# Reading a nanobody's interface with HPr

The starting design is a nanobody modelled against the strands and a connecting loop of the phosphocarrier protein HPr from Hungatella.

Starting nanobody: QVQLVESGGGLVQPGGSLRLSCAASRSIDGVLWMGWYRQAPGKERESVASHMPLGLTYYADSVKGRFTISRDNAKNTVYLQMNSLKPEDTAVYYCTTRRGVYEPPSWGQGTQVTVSS

Target HPr: MQMARTRLLEDLHARPAIRFSKICSGFQSEVKIITENGSVLDGKNFIELLGKYAKKGQEIIVISEGKDEREALQAAMAFLKGE

Predicted structure:
């Protein structure tokens, strides 16, 4: 299991949520987001990401778990940081 | 499973203070998330304050600067210090914890806080 924290640069609304979920779905590892209010979102399910829990300026924690968890976390974090 | 028992609720005047306690039946060291929700009559439960991994502490905007969450891992207890209480803070306060991403949260039975003249 790998985890990192970041502050969201933008709301995970439709286009960012779809792109994020596609990035996460390219890995075998699970990718989860923990939001400030304690919600756990599946990073591969853009419908869950479209909820009102992942807003600009909020701190989140990204968790990856699986055989490619390091690579999955790195890709997820690069996207969230605008890289 | 973890059992959570809240205490410290009661009736206070506006501007007053209360300290809520939540005793856990198992170690709270290393849990994914532990904190407080509240539910006012006719409203949905809302997150109030929580401890999260990697040193994150969350507060709802409505309580920032007035409420402080803290914990004592040796006693398996989390606290909510509530200062400058307002009638809008009237609710049942629930302690809750989540041990992992695949496990559902555990909830206490709640403690009533009433802020009224």
């Amino acid at each position: 299991m790998q985890m990192a924290r970041t502050r969201l640069l933008e709301d995970l609304h439709a286009r960012p949520a779809i792109r994020f979920s596609k990035i996460c779905s390219g890995f075998q590892s699970e990718v989860k987001i923990i939001t400030e209010n304690g919600s756990v979102l599946d990073g591969k399910n853009f419908i869950e990401l479209l909820g009102k829990y992942a807003k600009k300026g909020q701190e989140i924690i990204v968790i990856s778990e699986g055989k490619d968890e390091r690579e999955a976390l790195q890709a997820a974090m690069a996207f969230l940081k605008g890289e | 499973q973890v059992q959570l028992v809240e205490s410290g609720g009661g009736l206070v005047q506006p501007g007053g203070s209360l300290r809520l306690s939540c005793a856990a039946s198992r170690s709270i060291d290393g849990v994914l998330w532990m904190g407080w929700y509240r539910q006012a009559p006719g409203k949905e439960r809302e997150s109030v304050a929580s401890h999260m991994p990697l040193g994150l502490t969350y507060y709802a905007d409505s309580v920032k600067g007035r409420f402080t969450i803290s914990r004592d891992n040796a006693k398996n207890t989390v606290y909510l210090q509530m200062n400058s209480l307002k009638p809008e803070d009237t609710a049942v306060y629930y302690c809750t914890t989540r041990r992992g991403v695949y496990e559902p949260p555990s909830w206490g039975q709640g403690t009533q806080v009433t802020v009224s003249s």

All structures and binding outcomes here come from computation, and none has been measured. Numbering is sequential along each chain, not an antibody scheme.

In the binder's CDR1 loop, Leu32 and Trp33 rest on target Ile34 and Gly38. CDR2 covers target Met3 to Arg5, Ile34, Glu36, Glu59 and Ile61, while CDR3 reaches target Lys32 and Val40. Framework residues Tyr37 and Ser47 meet target Asn37.

Mutations are always in the binder. Each variant is built from and compared with the reference, the best design so far.

## Variant 1

Q: Pro53 rests on target Ile61. Leu54 lies along target Met3, Ala4 and Arg5, its backbone hydrogen-bonded to Arg5. What do Pro53Phe and Leu54Arg do?

A: Computed binding goes down sharply, and no reliable pose emerges. Arginine may be repelled by target Arg5, or phenylalanine may crowd the site.

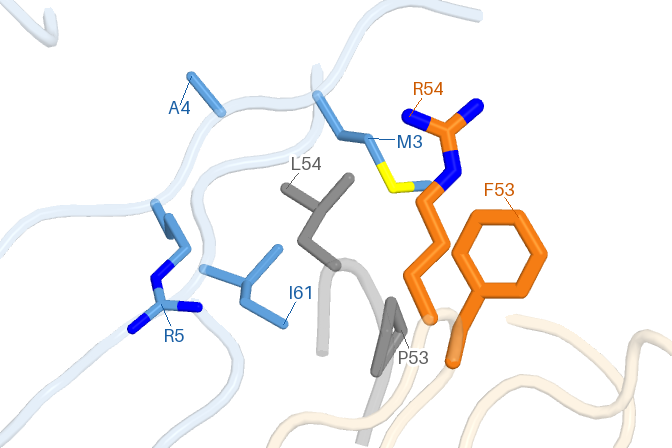
Leu54Arg and Pro53Phe overlaid on the reference pose, with old side chains gray, new ones orange, and target Met3, Ala4, Arg5 and Ile61 blue. In every panel, a dashed line is a polar contact in that particular model; some don't hold up in repeat predictions, and the text doesn't count them.

## Variant 2

Q: Ser50 grazes target Glu36, Tyr58 packs against it, Leu56 contacts target Arg5, Glu59 and Ile61, and Tyr102 meets target Lys32. How do Ser50Lys, Leu56Trp, Tyr58Asn and Tyr102Leu fare?

A: They send computed binding far down. The new contacts are uncertain, but the larger side chains at 50 and 56 may not fit.

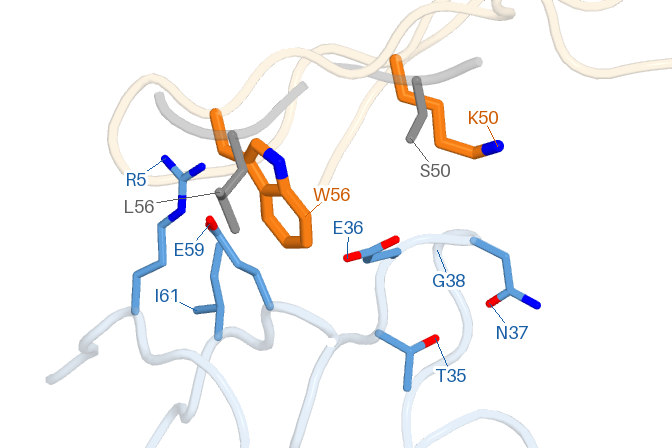
Leu56Trp and Ser50Lys near target Arg5, Glu36, Glu59 and Ile61.

## Variant 3

Q: Leu54 covers target Met3 to Arg5, while Tyr58, Arg98 and Tyr102 touch target Glu36, Val40 and Lys32, respectively. What follows from Leu54Glu, Tyr58Gly, Arg98Leu and Tyr102His?

A: Computed binding drops steeply, leaving no dependable pose. Losing leucine's nonpolar packing at 54 is one possible cause among four changes.

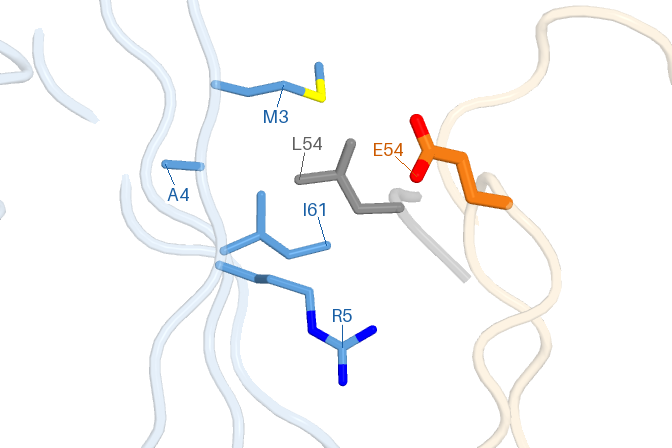
Leu54Glu overlaid on the reference pose beside target Met3, Ala4, Arg5 and Ile61.

## Variant 4

Q: Tyr58 leans on target Glu36, and Pro105 has no consistent target contact. What happens with Tyr58Gly and Pro105Leu?

A: Computed binding goes up, making this the reference. Gly58 only brushes Glu36, and Leu105 finds no steady partner. Binder Trp33 and Arg98 gain hydrogen bonds to the backbones of target Glu36 and Gly38, respectively, while binder Val101 leaves target Val40. Removing the ring may let the target loop settle better, though either mutation could be responsible.

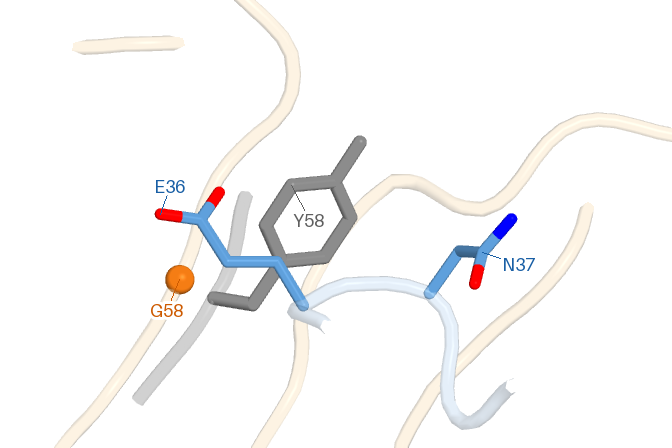
Tyr58Gly beside target Glu36 and Asn37.

## Variant 5

Q: Trp33 bonds to the backbone of target Glu36 and contacts target Asn37 and Gly38. Leu56 touches target Arg5, Glu59 and Ile61. What do Trp33Phe and Leu56Ala do?

A: Up goes computed binding, and both mutations are kept. Phe33 loses the hydrogen bond but lies along target Glu36 to Gly38, and Ala56 retains only Arg5. Binder Met52 gains target Glu59, and the backbone of binder Gly55 bonds to Arg5. Smaller side chains may allow CDR2 a closer approach.

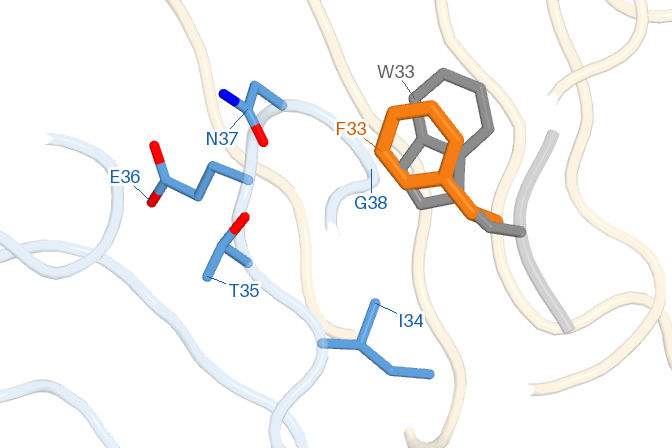
Trp33Phe with target Ile34 through Gly38.

## Variant 6

Q: Thr57 skims target Glu36 and Glu59, and Gly100 makes no lasting contact. How do Thr57Ile and Gly100Ser fare?

A: Computed binding holds about level, so the reference stays. Ile57 just grazes Glu59, Ser100 remains unengaged, and binder Val101 regains target Val40. Both mutated positions seem peripheral.

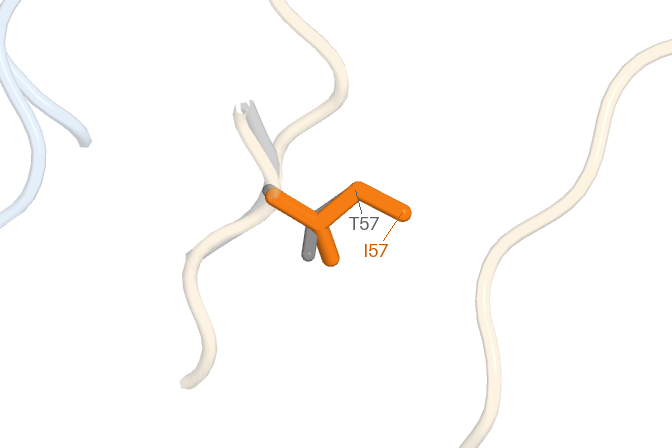
Thr57Ile, with no target residue near enough to draw.

## Variant 7

Q: Leu32 contacts target Ile34 and Ile63, Phe33 lines target Glu36 to Gly38, and Thr57 skims target Glu36 and Glu59. Arg98 bonds to target Gly38 and rests on Val40. What follows from Leu32Asp, Phe33Ser, Thr57Asn and Arg98His?

A: Computed binding goes far down, and the binder cannot be placed reliably. Plausible costs include a charge beside two isoleucines, lost ring packing and histidine's shorter reach.

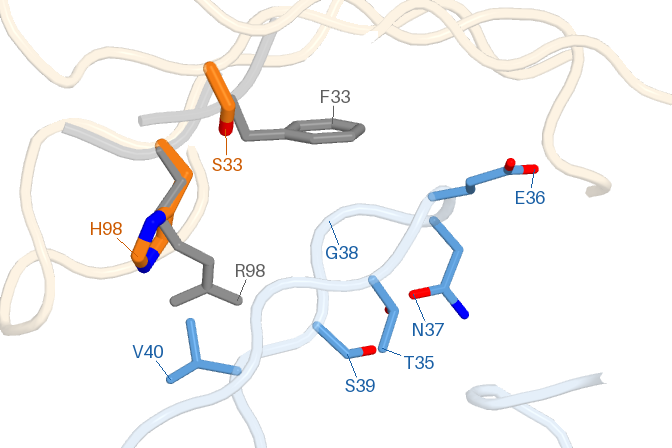
Arg98His and Phe33Ser overlaid on the reference pose, with target Thr35 through Val40.

## Variant 8

Q: Leu32 sits against target Ile34 and Ile63, and Ser50 now hydrogen-bonds to the backbone of target Glu36. What happens with Leu32Phe and Ser50Arg?

A: The pair drives computed binding sharply down, with no trustworthy pose. Both side chains grow, so crowding is a reasonable guess, and serine's bond may be missed.

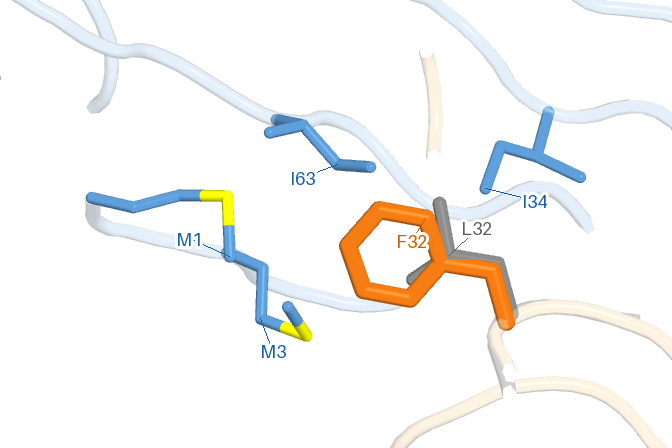
Leu32Phe near target Met1, Met3, Ile34 and Ile63.

## Variant 9

Q: Pro53 contacts target Met3 and Ile61, Thr57 skims target Glu36 and Glu59, and Arg99 and Gly100 lack steady contacts. What do Pro53Val, Thr57Ile, Arg99Tyr and Gly100Ser do?

A: Computed binding goes up, and all four enter the reference. Their own contacts are unchanged, but binder Ala56 gains target Glu59, and binder Val101 gains target Ile34 and Val40. Since Thr57Ile and Gly100Ser together were neutral in variant 6, the gain probably involves Pro53Val or Arg99Tyr, perhaps through altered loop shape.

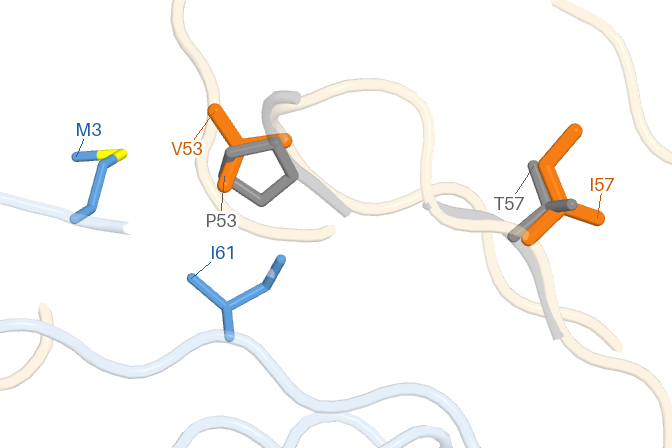
Pro53Val and Thr57Ile with target Met3 and Ile61.

## Variant 10

Q: Gly55 bonds through its backbone to target Arg5. Arg98 bonds to the backbone of target Gly38 and touches Val40. How do Gly55Asp and Arg98Leu fare?

A: Computed binding goes down. Asp55 keeps the backbone bond, and binder Phe33 picks up target Glu36. Leu98 packs against target Ile34 and Val40, but its side chain cannot hydrogen-bond to Gly38. That loss may outweigh the added packing, although Asp55 could also contribute.

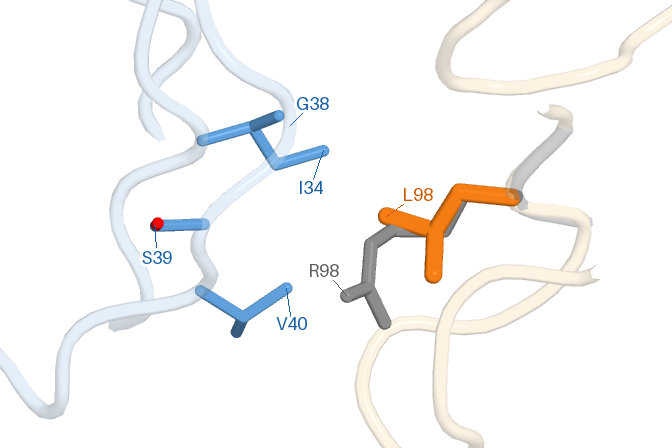
Arg98Leu beside target Ile34, Gly38, Ser39 and Val40.

## Variant 11

Q: Ser50 bonds to target Glu36, Met52 contacts target Glu36, Glu59 and Ile61, and Leu54 covers target Met3 to Arg5. Tyr102 now hydrogen-bonds to target Glu30 and Glu65. What follows from Ser50Asp, Met52Thr, Leu54Phe and Tyr102Phe?

A: Computed binding falls a long way, and the pose is uncertain. Aspartate may be repelled by Glu36, and Phe102 lacks the hydroxyl that serves the two glutamates.

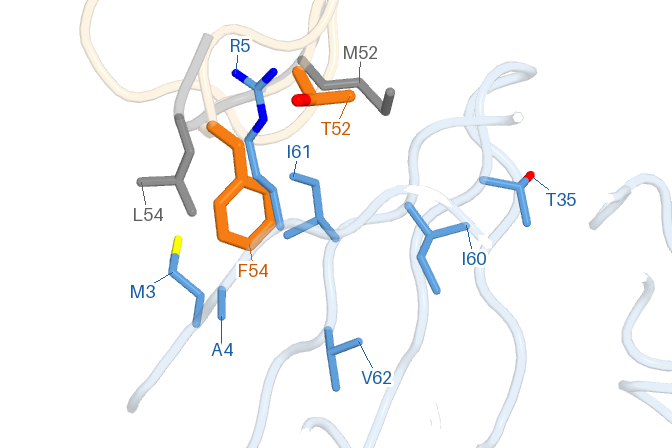
Leu54Phe and Met52Thr overlaid on the reference pose, near target Met3, Arg5, Thr35 and Ile61.

## Variant 12

Q: Val53 touches target Met3 and Ile61, Leu54 and Gly55 bond to target Arg5, and Leu105 brushes target Asn37 and Gly38. What happens with Val53Tyr, Leu54Lys, Gly55Glu and Leu105Trp?

A: Computed binding goes down steeply, without a credible pose. As in variant 1, a ring at 53 accompanies a positive charge at 54, suggesting crowding or repulsion from Arg5.

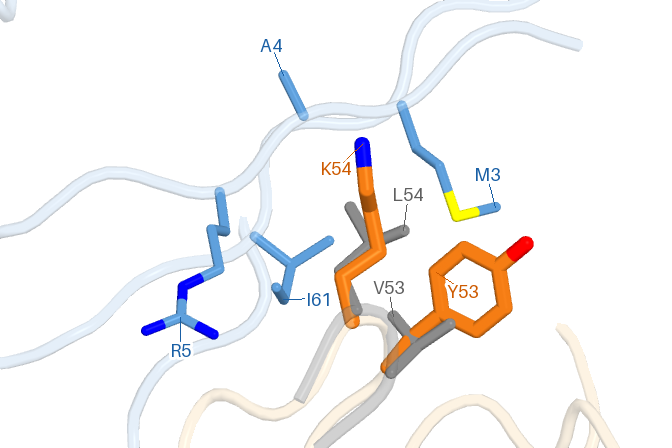
Leu54Lys and Val53Tyr overlaid on the reference pose, with target Met3, Ala4, Arg5 and Ile61.

## Variant 13

Q: Val53 meets target Met3 and Ile61, and Gly58 grazes target Glu36. Gly55 bonds to target Arg5, and Tyr102 to target Glu30 and Glu65. What do Val53Asn, Gly55Asn, Gly58Ile and Tyr102Asn do?

A: Together they take computed binding far down. Asn53 loses Ile61, and Asn102 loses both glutamate bonds. Asn55 keeps its backbone bond, and Ile58 contacts target Glu36 and Glu59. Binder Met52 and Ala56 leave Glu59, with Met52 gaining target Ile34 and Thr35. Asparagine may be too polar at 53 and too short at 102.

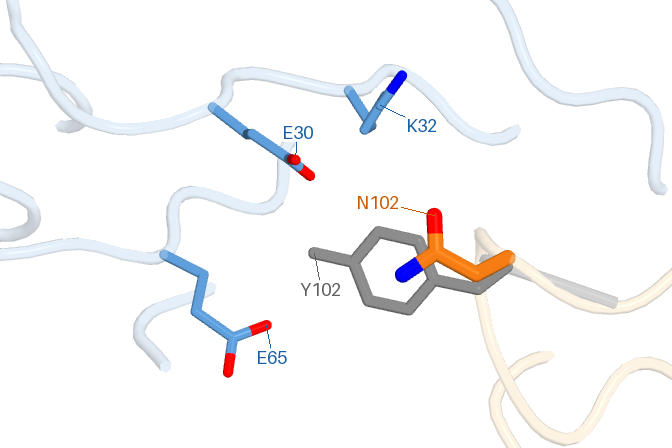
Tyr102Asn with target Glu30, Lys32 and Glu65.

## Variant 14

Q: Phe33 rests on target Asn37 and Gly38, and Gly58 scarcely reaches target Glu36. How do Phe33Tyr and Gly58Tyr fare?

A: Computed binding is essentially unchanged, and neither is kept. Tyr33 adds a hydrogen bond to the Asn37 backbone, and Tyr58 packs against Glu36. Binder Leu54 gains target Ile61, while binder Ala56 loses target Glu59. Gains and costs may cancel, and glycine does not appear essential at 58.

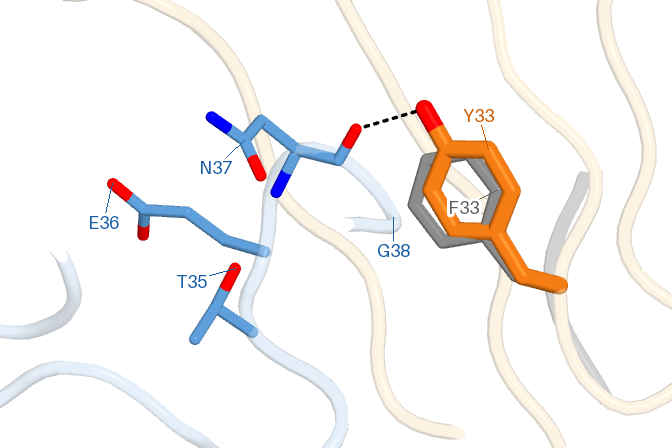
Phe33Tyr beside target Thr35 through Gly38.

## Variant 15

Q: Ala56 contacts target Arg5 and Glu59, and Arg98 engages target Gly38 and Val40. Gly58 grazes target Glu36, and Leu105 brushes target Asn37 and Gly38. What follows from Ala56Glu, Gly58Val, Arg98Phe and Leu105Thr?

A: Computed binding goes down heavily, and no clear pose remains. Glutamate may be repelled by target Glu59, and phenylalanine cannot supply arginine's hydrogen bond.

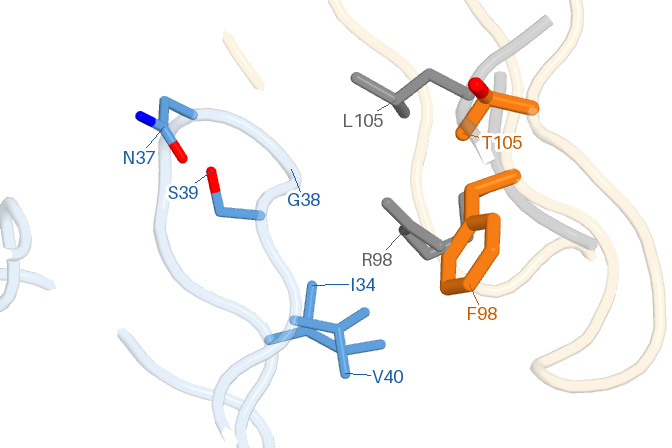
Arg98Phe and Leu105Thr overlaid on the reference pose, near target Ile34 and Asn37 through Val40.

## Variant 16

Q: Phe33 lies on target Asn37 and Gly38, which Leu105 brushes. Ser50 bonds to target Glu36, and Ile57 skims target Glu36 and Glu59. What happens with Phe33Leu, Ser50Ala, Ile57Gln and Leu105Val?

A: Down goes computed binding. Leu33 contacts Glu36 and Gly38, Ala50 touches Glu36 without bonding, Val105 meets Gly38, and Gln57 stays marginal. Binder Met52 trades target Glu59 for Ile34 and Thr35, binder Val101 leaves Ile34, and binder Tyr102 loses its bond to target Glu30. The lost hydrogen bonds may explain the decline.

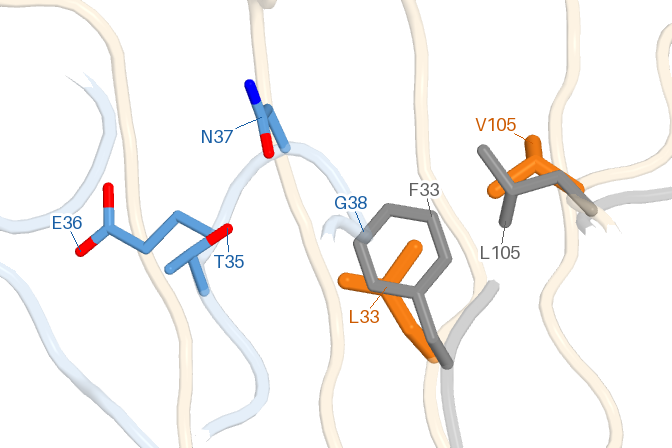
Phe33Leu and Leu105Val with target Thr35 through Gly38.

## The resulting design

Variant 9 is the best overall, with computed binding far above the start and a confidently predicted interface. It carries Trp33Phe, Pro53Val, Leu56Ala, Thr57Ile, Tyr58Gly, Arg99Tyr, Gly100Ser and Pro105Leu.

Final nanobody: QVQLVESGGGLVQPGGSLRLSCAASRSIDGVLFMGWYRQAPGKERESVASHMVLGAIGYADSVKGRFTISRDNAKNTVYLQMNSLKPEDTAVYYCTTRYSVYEPLSWGQGTQVTVSS

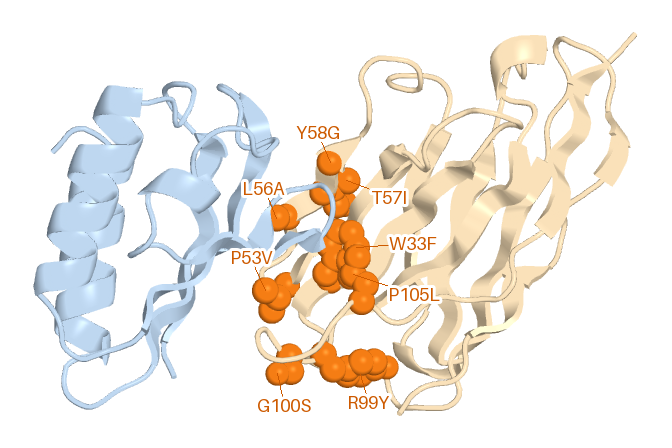
The final complex, with the target pale blue, the binder pale orange and side chains that differ from the start as orange spheres.

## What this target wants

Every variant combines mutations, so preferences at single positions are inferences.

On the target's strands, the predictions favor moderately sized nonpolar side chains: binder Leu32 on target Ile34 and Ile63, Met52 and Val53 on target Ile61, Leu54 along target Met3 to Arg5, and Val101 on target Ile34 and Val40. They also favor an aromatic ring at binder position 33, over target Asn37 and Gly38, and a small residue at 56.

Hydrogen bonds complete the modelled interface. Binder Ser50, Tyr37 and Arg98 reach the backbones of target Glu36, Asn37 and Gly38, respectively. The binder backbone at 54 and 55 holds target Arg5, and binder Tyr102 engages target Glu30 and Glu65.

Binder positions 57, 58 and 100 appear more tolerant. The predictions argue against charge at 32, 54 or 56, bulk at 50 or 53, and giving up the hydrogen-bonding side chains of Ser50, Arg98 and Tyr102.